The target was a DUF982 domain-containing protein from the Rhizobium/Agrobacterium group.

Target sequence: MSVVVTTSASWRAPVLIRIGFGSSEAVRSPSEALDYLVERWPREVGDHHKIALHKCLVATTGAIPVEVAREAFISAAIEAYVLA

Starting minibinder sequence: SLAARRRMKRMILRELLTPLRVILRRIQEARAAGESGSPEGIQLRASYAHIARLFSRVVDAPDDQ

Predicted structure:
């Protein structure tokens, strides 16, 4: 089984985001990023949001490096104007 | 309507994310216990892959007409 799920792997550095008027929040992993992308993301969906959903999901399976998902998540955060 | 379809899509993604989260945790627990190759460990990964494929299909589904 070459595709072994590496599910709790964290990014070397968190991504800081701010949604609305609250304090910034640290997102530390592709799994955590999926929670934000699905449940808390601004309504307007864009191309980078879709890419981030896919990359973060695939990273939870271990099929791509978690740092690739980090880059995709940052791009989605920039697109949504939530990067702190 | 478009808004209703987008709400439905988000609801479905949320519903799929719940079991993905639970199964992921159990896969990690099995790995920590050295049980990834057990019948349960194999079934957990198969279930994860199945639900992940459904999630991907929903992400890719068009949400406008």
């Amino acid at each position: 089984m070459s595709v072994v799920v590496t599910t709790s792997a964290s990014w070397r550095a968190p991504v800081l985001i701010r949604i609305g008027f609250g304090s910034s929040e640290a997102v530390r992993s592709p799994s955590e990023a999926l929670d934000y992308l699905v449940e808390r993301w601004p309504r307007e969906v864009g191309d980078h949001h879709k890419i981030a959903l896919h990359k973060c999901l695939v990273a939870t399976t271990g099929a791509i490096p978690v740092e690739v998902a980090r880059e995709a998540f940052i791009s989605a955060a920039i697109e949504a104007y939530v990067l702190a | 309507s478009l808004a209703a379809r987008r709400r439905m899509k988000r609801m479905i993604l949320r519903e799929l994310l719940t079991p993905l989260r639970v199964i992921l945790r159990r896969i990690q627990e099995a790995r920590a216990a050295g049980e990834s190759g057990s019948p349960e460990g194999i079934q957990l990964r198969a279930s994860y892959a199945h639900i992940a494929r459904l999630f991907s299909r929903v992400v890719d589904a068009p949400d406008d007409q």

All structures and binding effects described here were predicted by computer, and none was measured in a laboratory.

## Mutant 1

The starting design, as the first baseline, received Met8→Arg and Leu24→Phe in helix 1. Met8 had no lasting target contact, while Leu24 lay against target Thr7 and Thr60.

The mutant was superior by the score and became the baseline. Phe24 kept both contacts and added target Thr6, Ser8 and Ser31. Binder Ile27 and Gln28 engaged target Thr6, and binder Arg14 formed a salt bridge with target Glu39. The broader ring plausibly helped, although Arg8, which stayed clear of the target, was not tested separately.

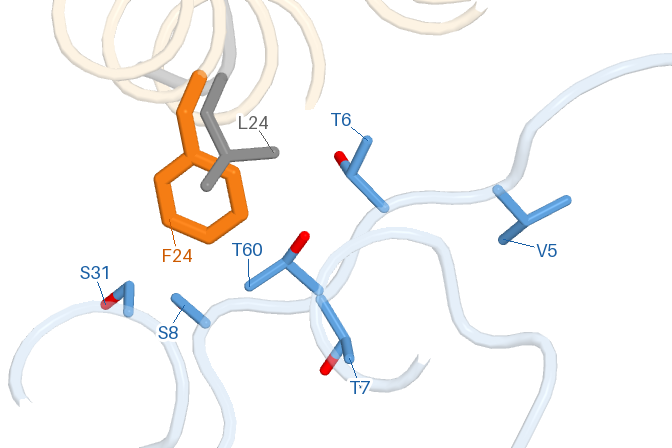
Leu24→Phe near target Thr6, Thr7, Ser8, Ser31 and Thr60, with the old side chain gray, the new one orange and target residues blue. The close-ups each come from a single predicted structure, whose polar contacts are dashed; only those that persist from model to model count as bonds in the text.

## Mutant 2

The changes were Leu17→Val, Gln28→Ser and, in helix 2, Phe55→Met. Leu17 had packed against target Leu34 and Val38, and Phe55 against target Val38, Leu53 and Leu57. Gln28 had hydrogen-bonded to target Thr6.

A large predicted loss followed, and no reliable complex emerged. Shrinking two hydrophobic side chains together may have left the target's greasy patch poorly covered.

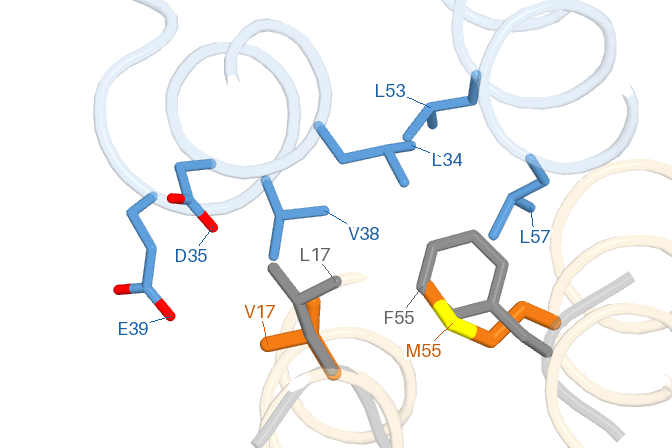
Phe55→Met and Leu17→Val among target Leu34, Val38, Leu53 and Leu57.

## Mutant 3

Helix 1 took Leu20→Tyr, Arg21→Lys and Phe24→Lys. Leu20 had grazed target Leu57, Arg21 had salt-bridged target Asp35 and Glu39, and Phe24 had covered several target serines and threonines.

By the score this mutant was far inferior, and its placement was uncertain. Lysine offers neither an aromatic face nor arginine's multiple bonding directions, but no single change could be blamed.

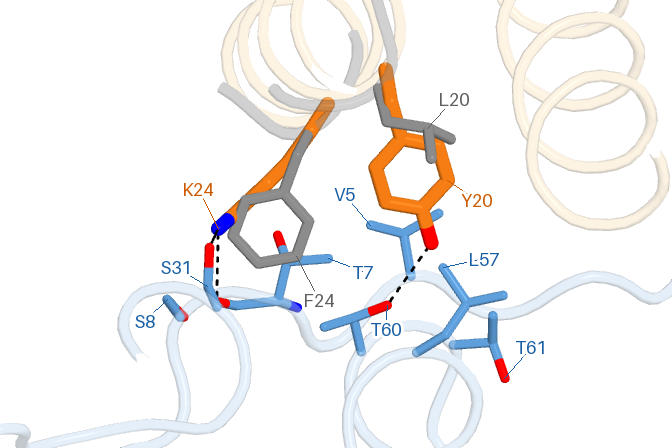
Phe24→Lys and Leu20→Tyr near target Thr7, Ser8, Ser31, Leu57 and Thr60.

## Mutant 4

Thr18→Lys altered a helix 1 residue with no regular target partner, and Ala52→Arg altered a helix 2 residue resting on target Leu57.

The predicted loss was large, with no trustworthy binding arrangement. A long, charged side chain may not have fitted where alanine met a hydrophobic surface.

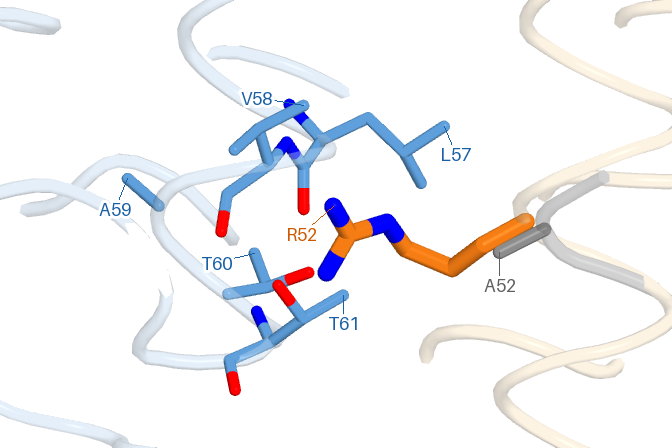
Ala52→Arg, laid onto the baseline pose, near target Leu57, Thr60 and Thr61.

## Mutant 5

Arg14→Met was paired with Leu20→Arg. Arg14 had packed and formed a salt bridge with target Glu39, and Leu20 had lightly touched target Leu57.

The pair scored as far inferior. The binder docked differently, and neither new residue held a contact. Removing a charge from beside a glutamate and adding one beside a leucine could both have disfavored the earlier pose.

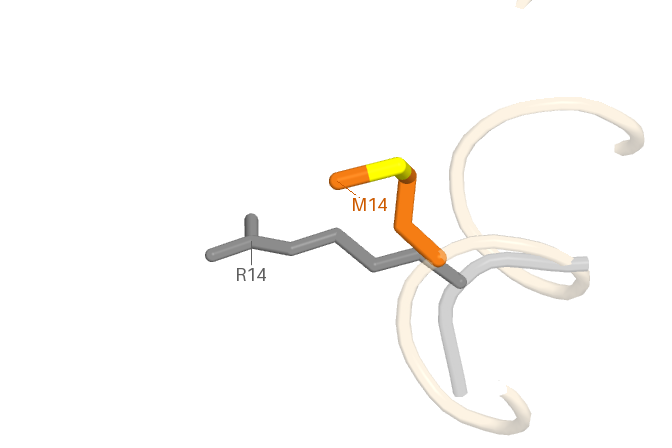
Arg14→Met, with the old binder laid onto the new pose and no target residue close enough to draw.

## Mutant 6

This mutant carried Leu17→Phe and Tyr48→His. Leu17 had sat on target Leu34 and Val38. Tyr48, in helix 2, had hydrogen-bonded to target Thr60 and packed against target Thr6 and Thr61.

The result was a large predicted loss. The binder adopted another pose, with both new side chains disengaged. Phenylalanine may have crowded its site, and histidine may have lacked tyrosine's reach.

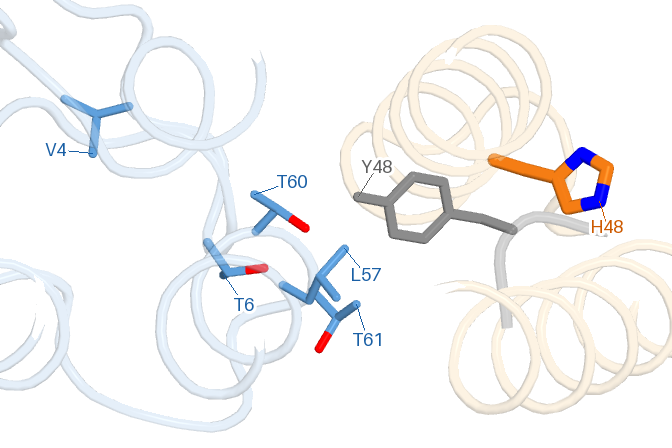
Tyr48→His near target Thr6, Leu57, Thr60 and Thr61.

## Mutant 7

Arg10→Tyr, Gln28→Lys and Arg45→Asn were made together. Arg10 had leaned on target Arg43, Gln28 had engaged target Thr6 and Ser8, and binder Arg45 had touched target Val3.

The score rated the mutant far inferior. Tyr10 hydrogen-bonded to target His49, Lys28 met target Thr7, and binder Asp60 paired with target Lys50. However, Asn45 only brushed the target, the salt bridge from binder Arg14 disappeared, and binder Phe24 left target Thr6 and Ser8. The new contacts apparently did not compensate.

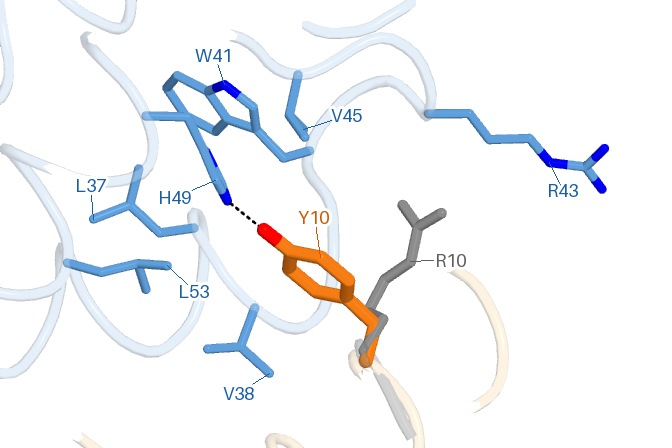
Arg10→Tyr near target Val38, Trp41, Arg43 and His49.

## Mutant 8

Leu17→Pro and Phe55→Asn replaced two residues that had jointly covered target Leu34, Val38, Leu53 and Leu57.

A heavy predicted loss resulted, without a dependable docked structure. Proline probably disturbed helix 1, and the small, polar asparagine would be a poor partner for these hydrophobic residues.

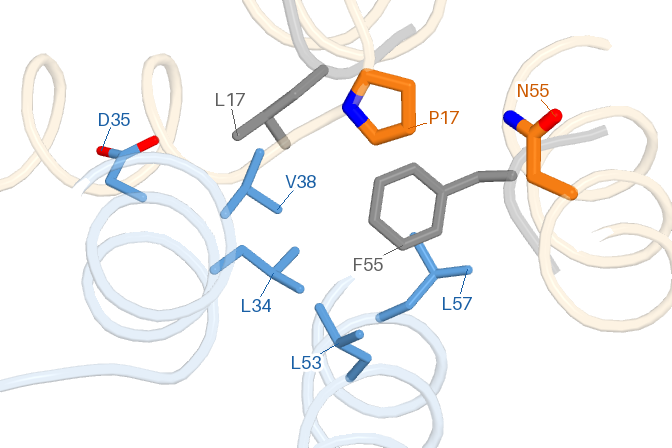
Phe55→Asn and Leu17→Pro, laid onto the baseline pose, near target Leu34, Val38, Leu53 and Leu57.

## Mutant 9

Ile12→Arg was the sole change, at a helix 1 position with no persistent target contact.

It gave a predicted gain and was carried into the baseline. Arg12 also stayed off the target, but binder Arg10 and Arg45 gained hydrogen bonds to the backbone of target Pro42 and Val4, respectively. Any effect was presumably indirect, since the residue's own contacts did not explain it.

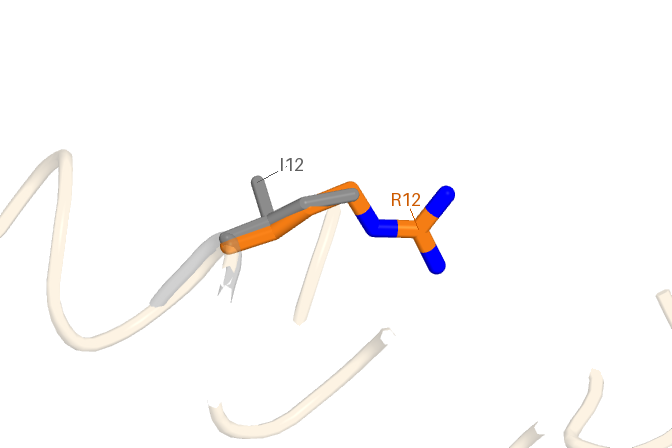
Ile12→Arg, with no target residue close enough to draw.

## Mutant 10

Next came Leu20→Phe, Gln28→Glu and Arg31→Glu in helix 1. Leu20 had skimmed target Leu57, while binder Gln28 and Arg31 had both hydrogen-bonded to target Thr6.

This combination was far inferior by the score, and its docking was unresolved. Glutamate cannot normally donate hydrogen bonds, which may have loosened the hold on Thr6. Added bulk at position 20 could also have contributed.

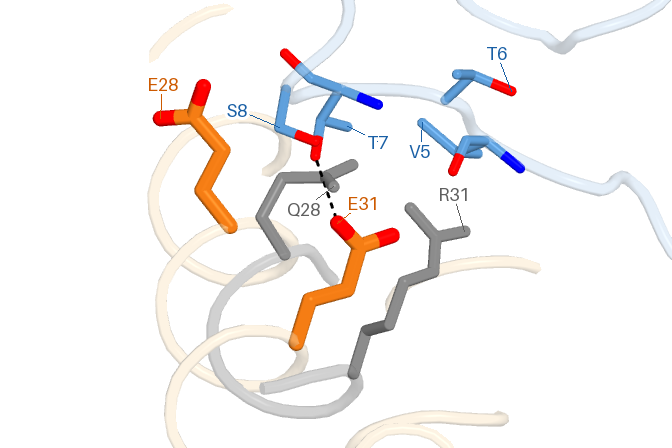
Arg31→Glu and Gln28→Glu near target Val5, Thr6, Thr7 and Ser8.

## Mutant 11

Ser56→Gly removed a helix 2 side chain that had only marginal contact with target His54 and Leu57.

The predicted loss was large. Gly56 remained just within reach of both, yet binder Phe24 lost target Thr6, Thr7 and Ser8. That distant effect suggested a subtle repositioning in this background, which the local contacts did not explain.

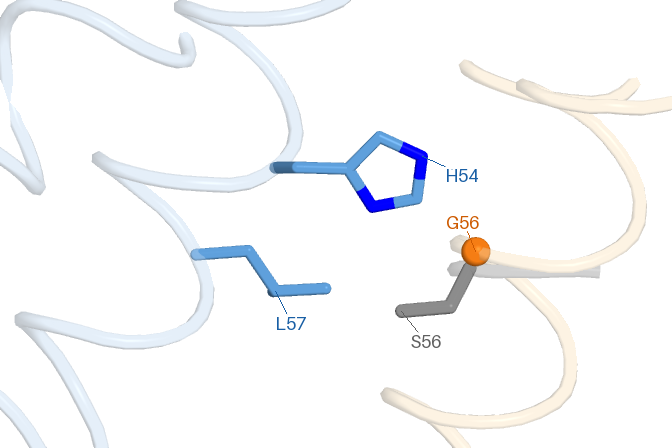
Ser56→Gly beside target His54 and Leu57.

## Mutant 12

Pro19→Arg, Phe24→Trp and Ser56→Gly were combined. Pro19 had no stable target partner, Phe24 had contacted target Thr6, Thr7, Ser8, Ser31 and Thr60, and Ser56 had grazed target His54 and Leu57.

The mutant proved superior by the score, and all three changes entered the baseline. In a shifted pose, Trp24 lay on target Thr61, Gly56 brushed target His54, and Arg19 remained free. Binder Leu20 now packed against target Leu57, and binder Arg21 hydrogen-bonded to target Ser31. Binder Arg10 lost its bonds to the target backbone, and binder Leu17 left target Val38.

Removing proline may have regularized helix 1 while tryptophan favored the new seating, though neither was isolated. The effect of Gly56 evidently depended on its context.

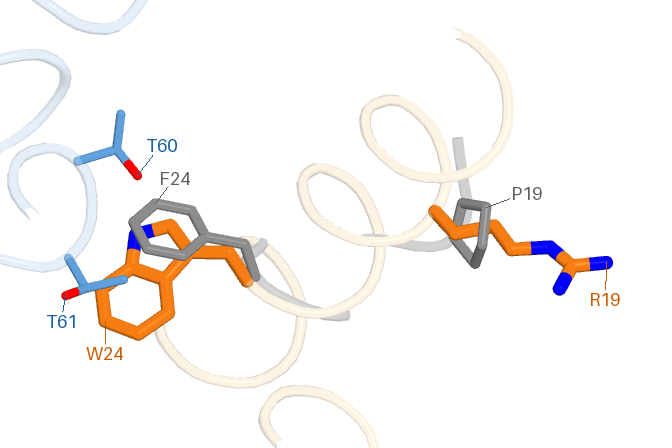
Phe24→Trp and Pro19→Arg near target Thr60 and Thr61, with the old binder laid onto the new pose.

## Mutant 13

The changes were Arg10→Met, Leu13→Asp and Arg21→Lys. Arg10 and Leu13 had both packed against target Val38, and Arg21 had bonded to target Ser31 and Asp35.

They produced a steep predicted loss and no credible pose. Placing aspartate against a valine, close to the target's acidic residues, was one likely cost, and weakening the bonds at position 21 was another.

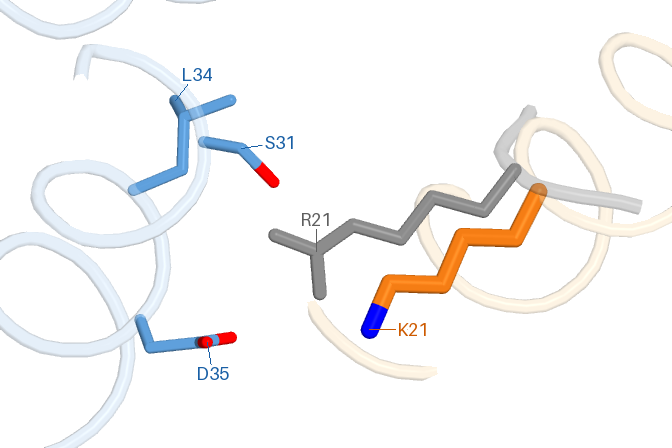
Arg21→Lys, laid onto the baseline pose, near target Ser31, Leu34 and Asp35.

## Mutant 14

Arg21→Gln was tested alone. The arginine had formed a salt bridge with target Asp35 and hydrogen bonds to the side chain and backbone of target Ser31.

The mutant was inferior by the score. Gln21 kept only a hydrogen bond to Asp35. Together with the lysine mutants, this suggested that the site favored arginine's combination of charge and multiple donors.

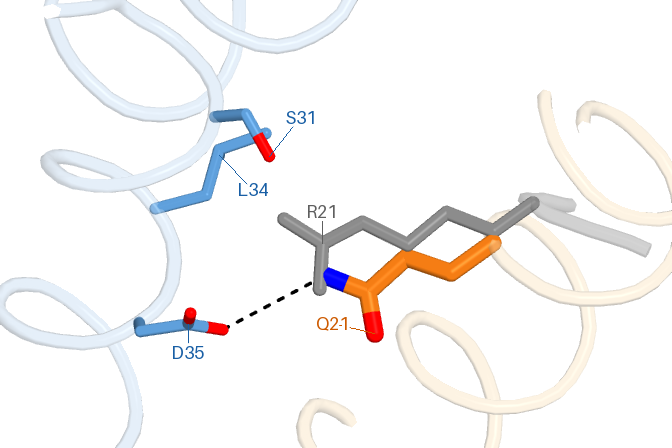
Arg21→Gln near target Ser31, Leu34 and Asp35.

## Mutant 15

Arg10→Gln, Tyr48→Trp and Asp60→Leu spanned both helices. Arg10 had rested on target Val38 and Tyr48 on target Thr61, while binder Asp60 had hydrogen-bonded to target His54.

The outcome was a predicted loss. Gln10 bonded to the backbone of target Val38 and Glu39, and Trp48 covered target Leu57 and Thr61, but Leu60 merely skimmed target Lys50. Losing the histidine bond may have outweighed the additions.

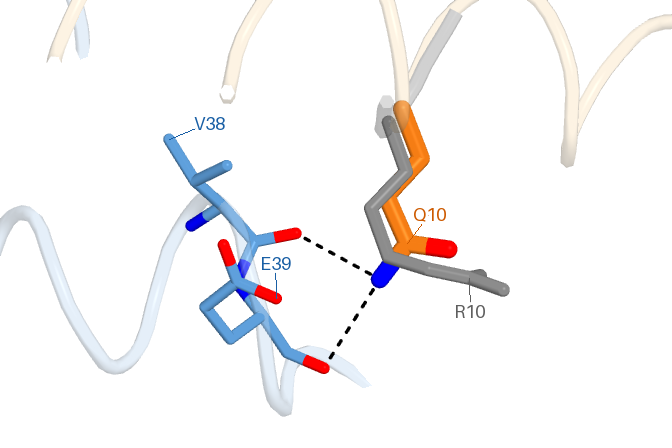
Arg10→Gln beside target Val38 and Glu39.

## Mutant 16

Leu13→Met and Leu17→Val accompanied Asp60→Leu. The two leucines had packed against target Val38 and Leu34, respectively, and the aspartate had bonded to target His54.

The score placed this mutant far below the baseline, with no well-defined complex. Valine is shorter than leucine and less suited to helices, which may have compounded the removal of a polar anchor.

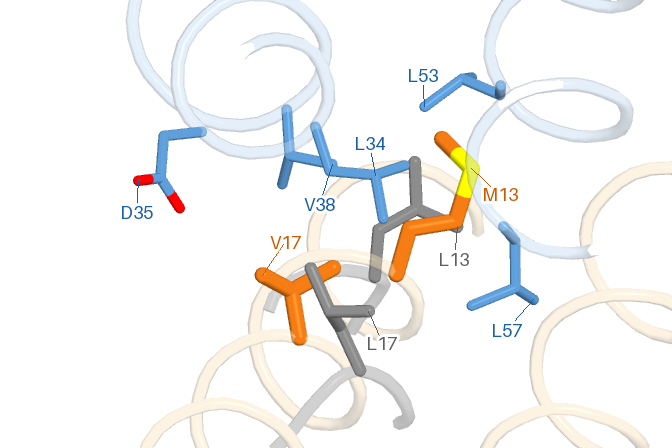
Leu17→Val and Leu13→Met near target Leu34, Asp35 and Val38.

## Mutant 17

Leu17→Ile and Asp60→Val were joined by Asp63→Met in the binder's tail. Leu17 had touched target Leu34, Asp60 had bonded to target His54, and Asp63 had just reached target Val45.

A predicted loss followed. Ile17 contacted target Leu34 and Val38, and Met63 packed against target Val45, but Val60 only grazed target Lys50. Binder Arg6 also came close to target Arg43. That repulsion and the missing histidine bond could have offset the extra packing.

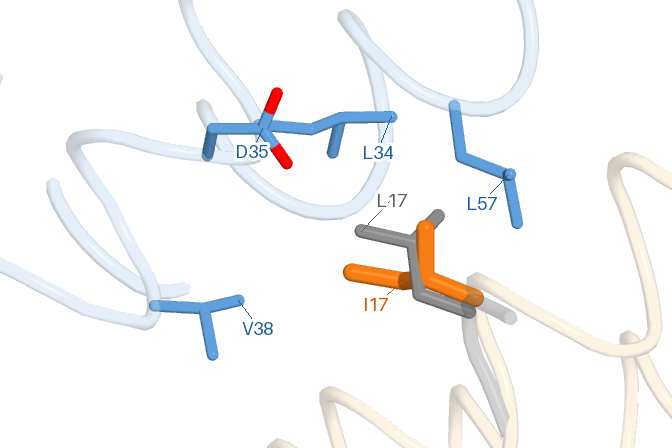
Leu17→Ile near target Leu34, Val38 and Leu57.

## Mutant 18

Arg14→Glu reversed the charge of the helix 1 residue that had salt-bridged target Glu39.

Alone, this change caused a large predicted loss. The pose moved, Glu14 held no contact, and binder Arg10 came off target Val38. Since methionine had also accompanied a loss here, the missing positive charge probably mattered, with repulsion possibly adding to the cost.

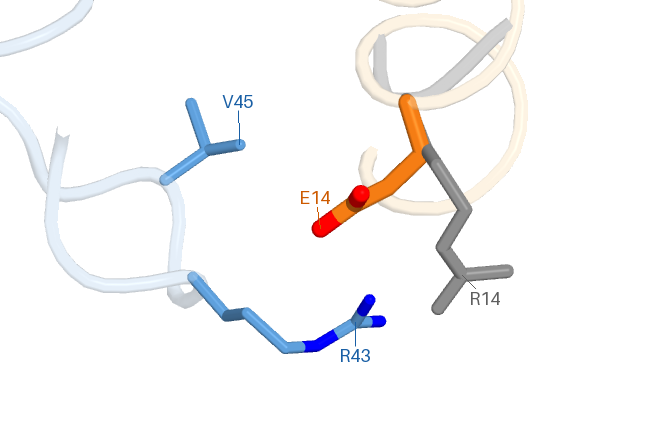
Arg14→Glu near target Arg43 and Val45, with the old binder laid onto the new pose.

## Mutant 19

Asp63→Trp enlarged a tail residue that had made only glancing contact with target Val45.

The score was essentially unchanged, and the baseline stayed. Trp63 packed against Val45, but a contact from a probably flexible tail seemed to add little.

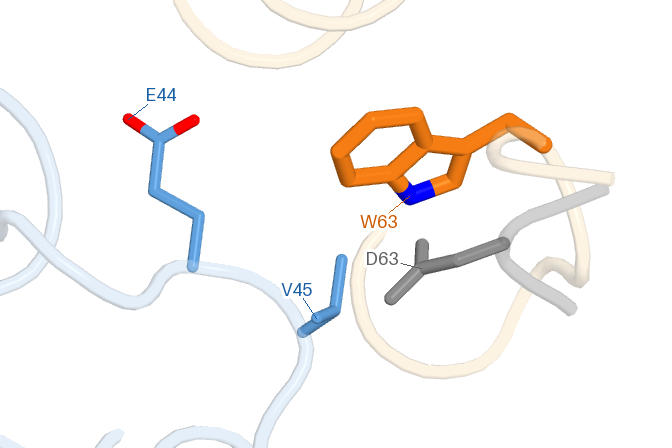
Asp63→Trp beside target Glu44 and Val45.

## The final design

Mutant 12 was the best overall. It carried Met8→Arg, Ile12→Arg, Pro19→Arg, Leu24→Trp and Ser56→Gly, was far superior to the start by the score, and had a confidently predicted interface.

Final sequence: SLAARRRRKRMRLRELLTRLRVIWRRIQEARAAGESGSPEGIQLRASYAHIARLFGRVVDAPDDQ

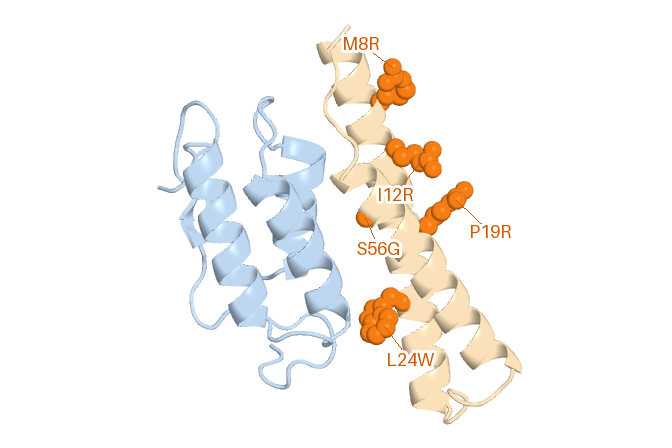
The final complex, with the target pale blue, the binder pale orange and side chains that differ from the start as orange spheres.

## What the predictions favored

The predictions favored hydrophobic coverage of the target's helical face. Binder Leu13 covered target Val38, Leu17 covered target Leu34, and Leu20, Phe55 and Val59 together covered target Leu53 and Leu57. Aromatic residues at binder positions 24 and 48 met target Thr61.

Polar anchors bordered this patch. The clearest preferences, supported by single changes, were for binder Arg14 opposite target Glu39 and binder Arg21 opposite target Asp35 and Ser31. Binder Asp60 opposite target His54 also appeared worth keeping, although it was only replaced alongside other changes. Arginine was accepted at the noncontacting binder positions 8, 12 and 19.

The predictions argued against neutralizing these anchors, putting charged or polar residues on the hydrophobic patch, introducing proline into helix 1, or crowding binder Ala52, though much of that evidence came from combined changes. Glycine at binder position 56 was tolerated only in combination, and extra packing from the tail brought no predicted gain.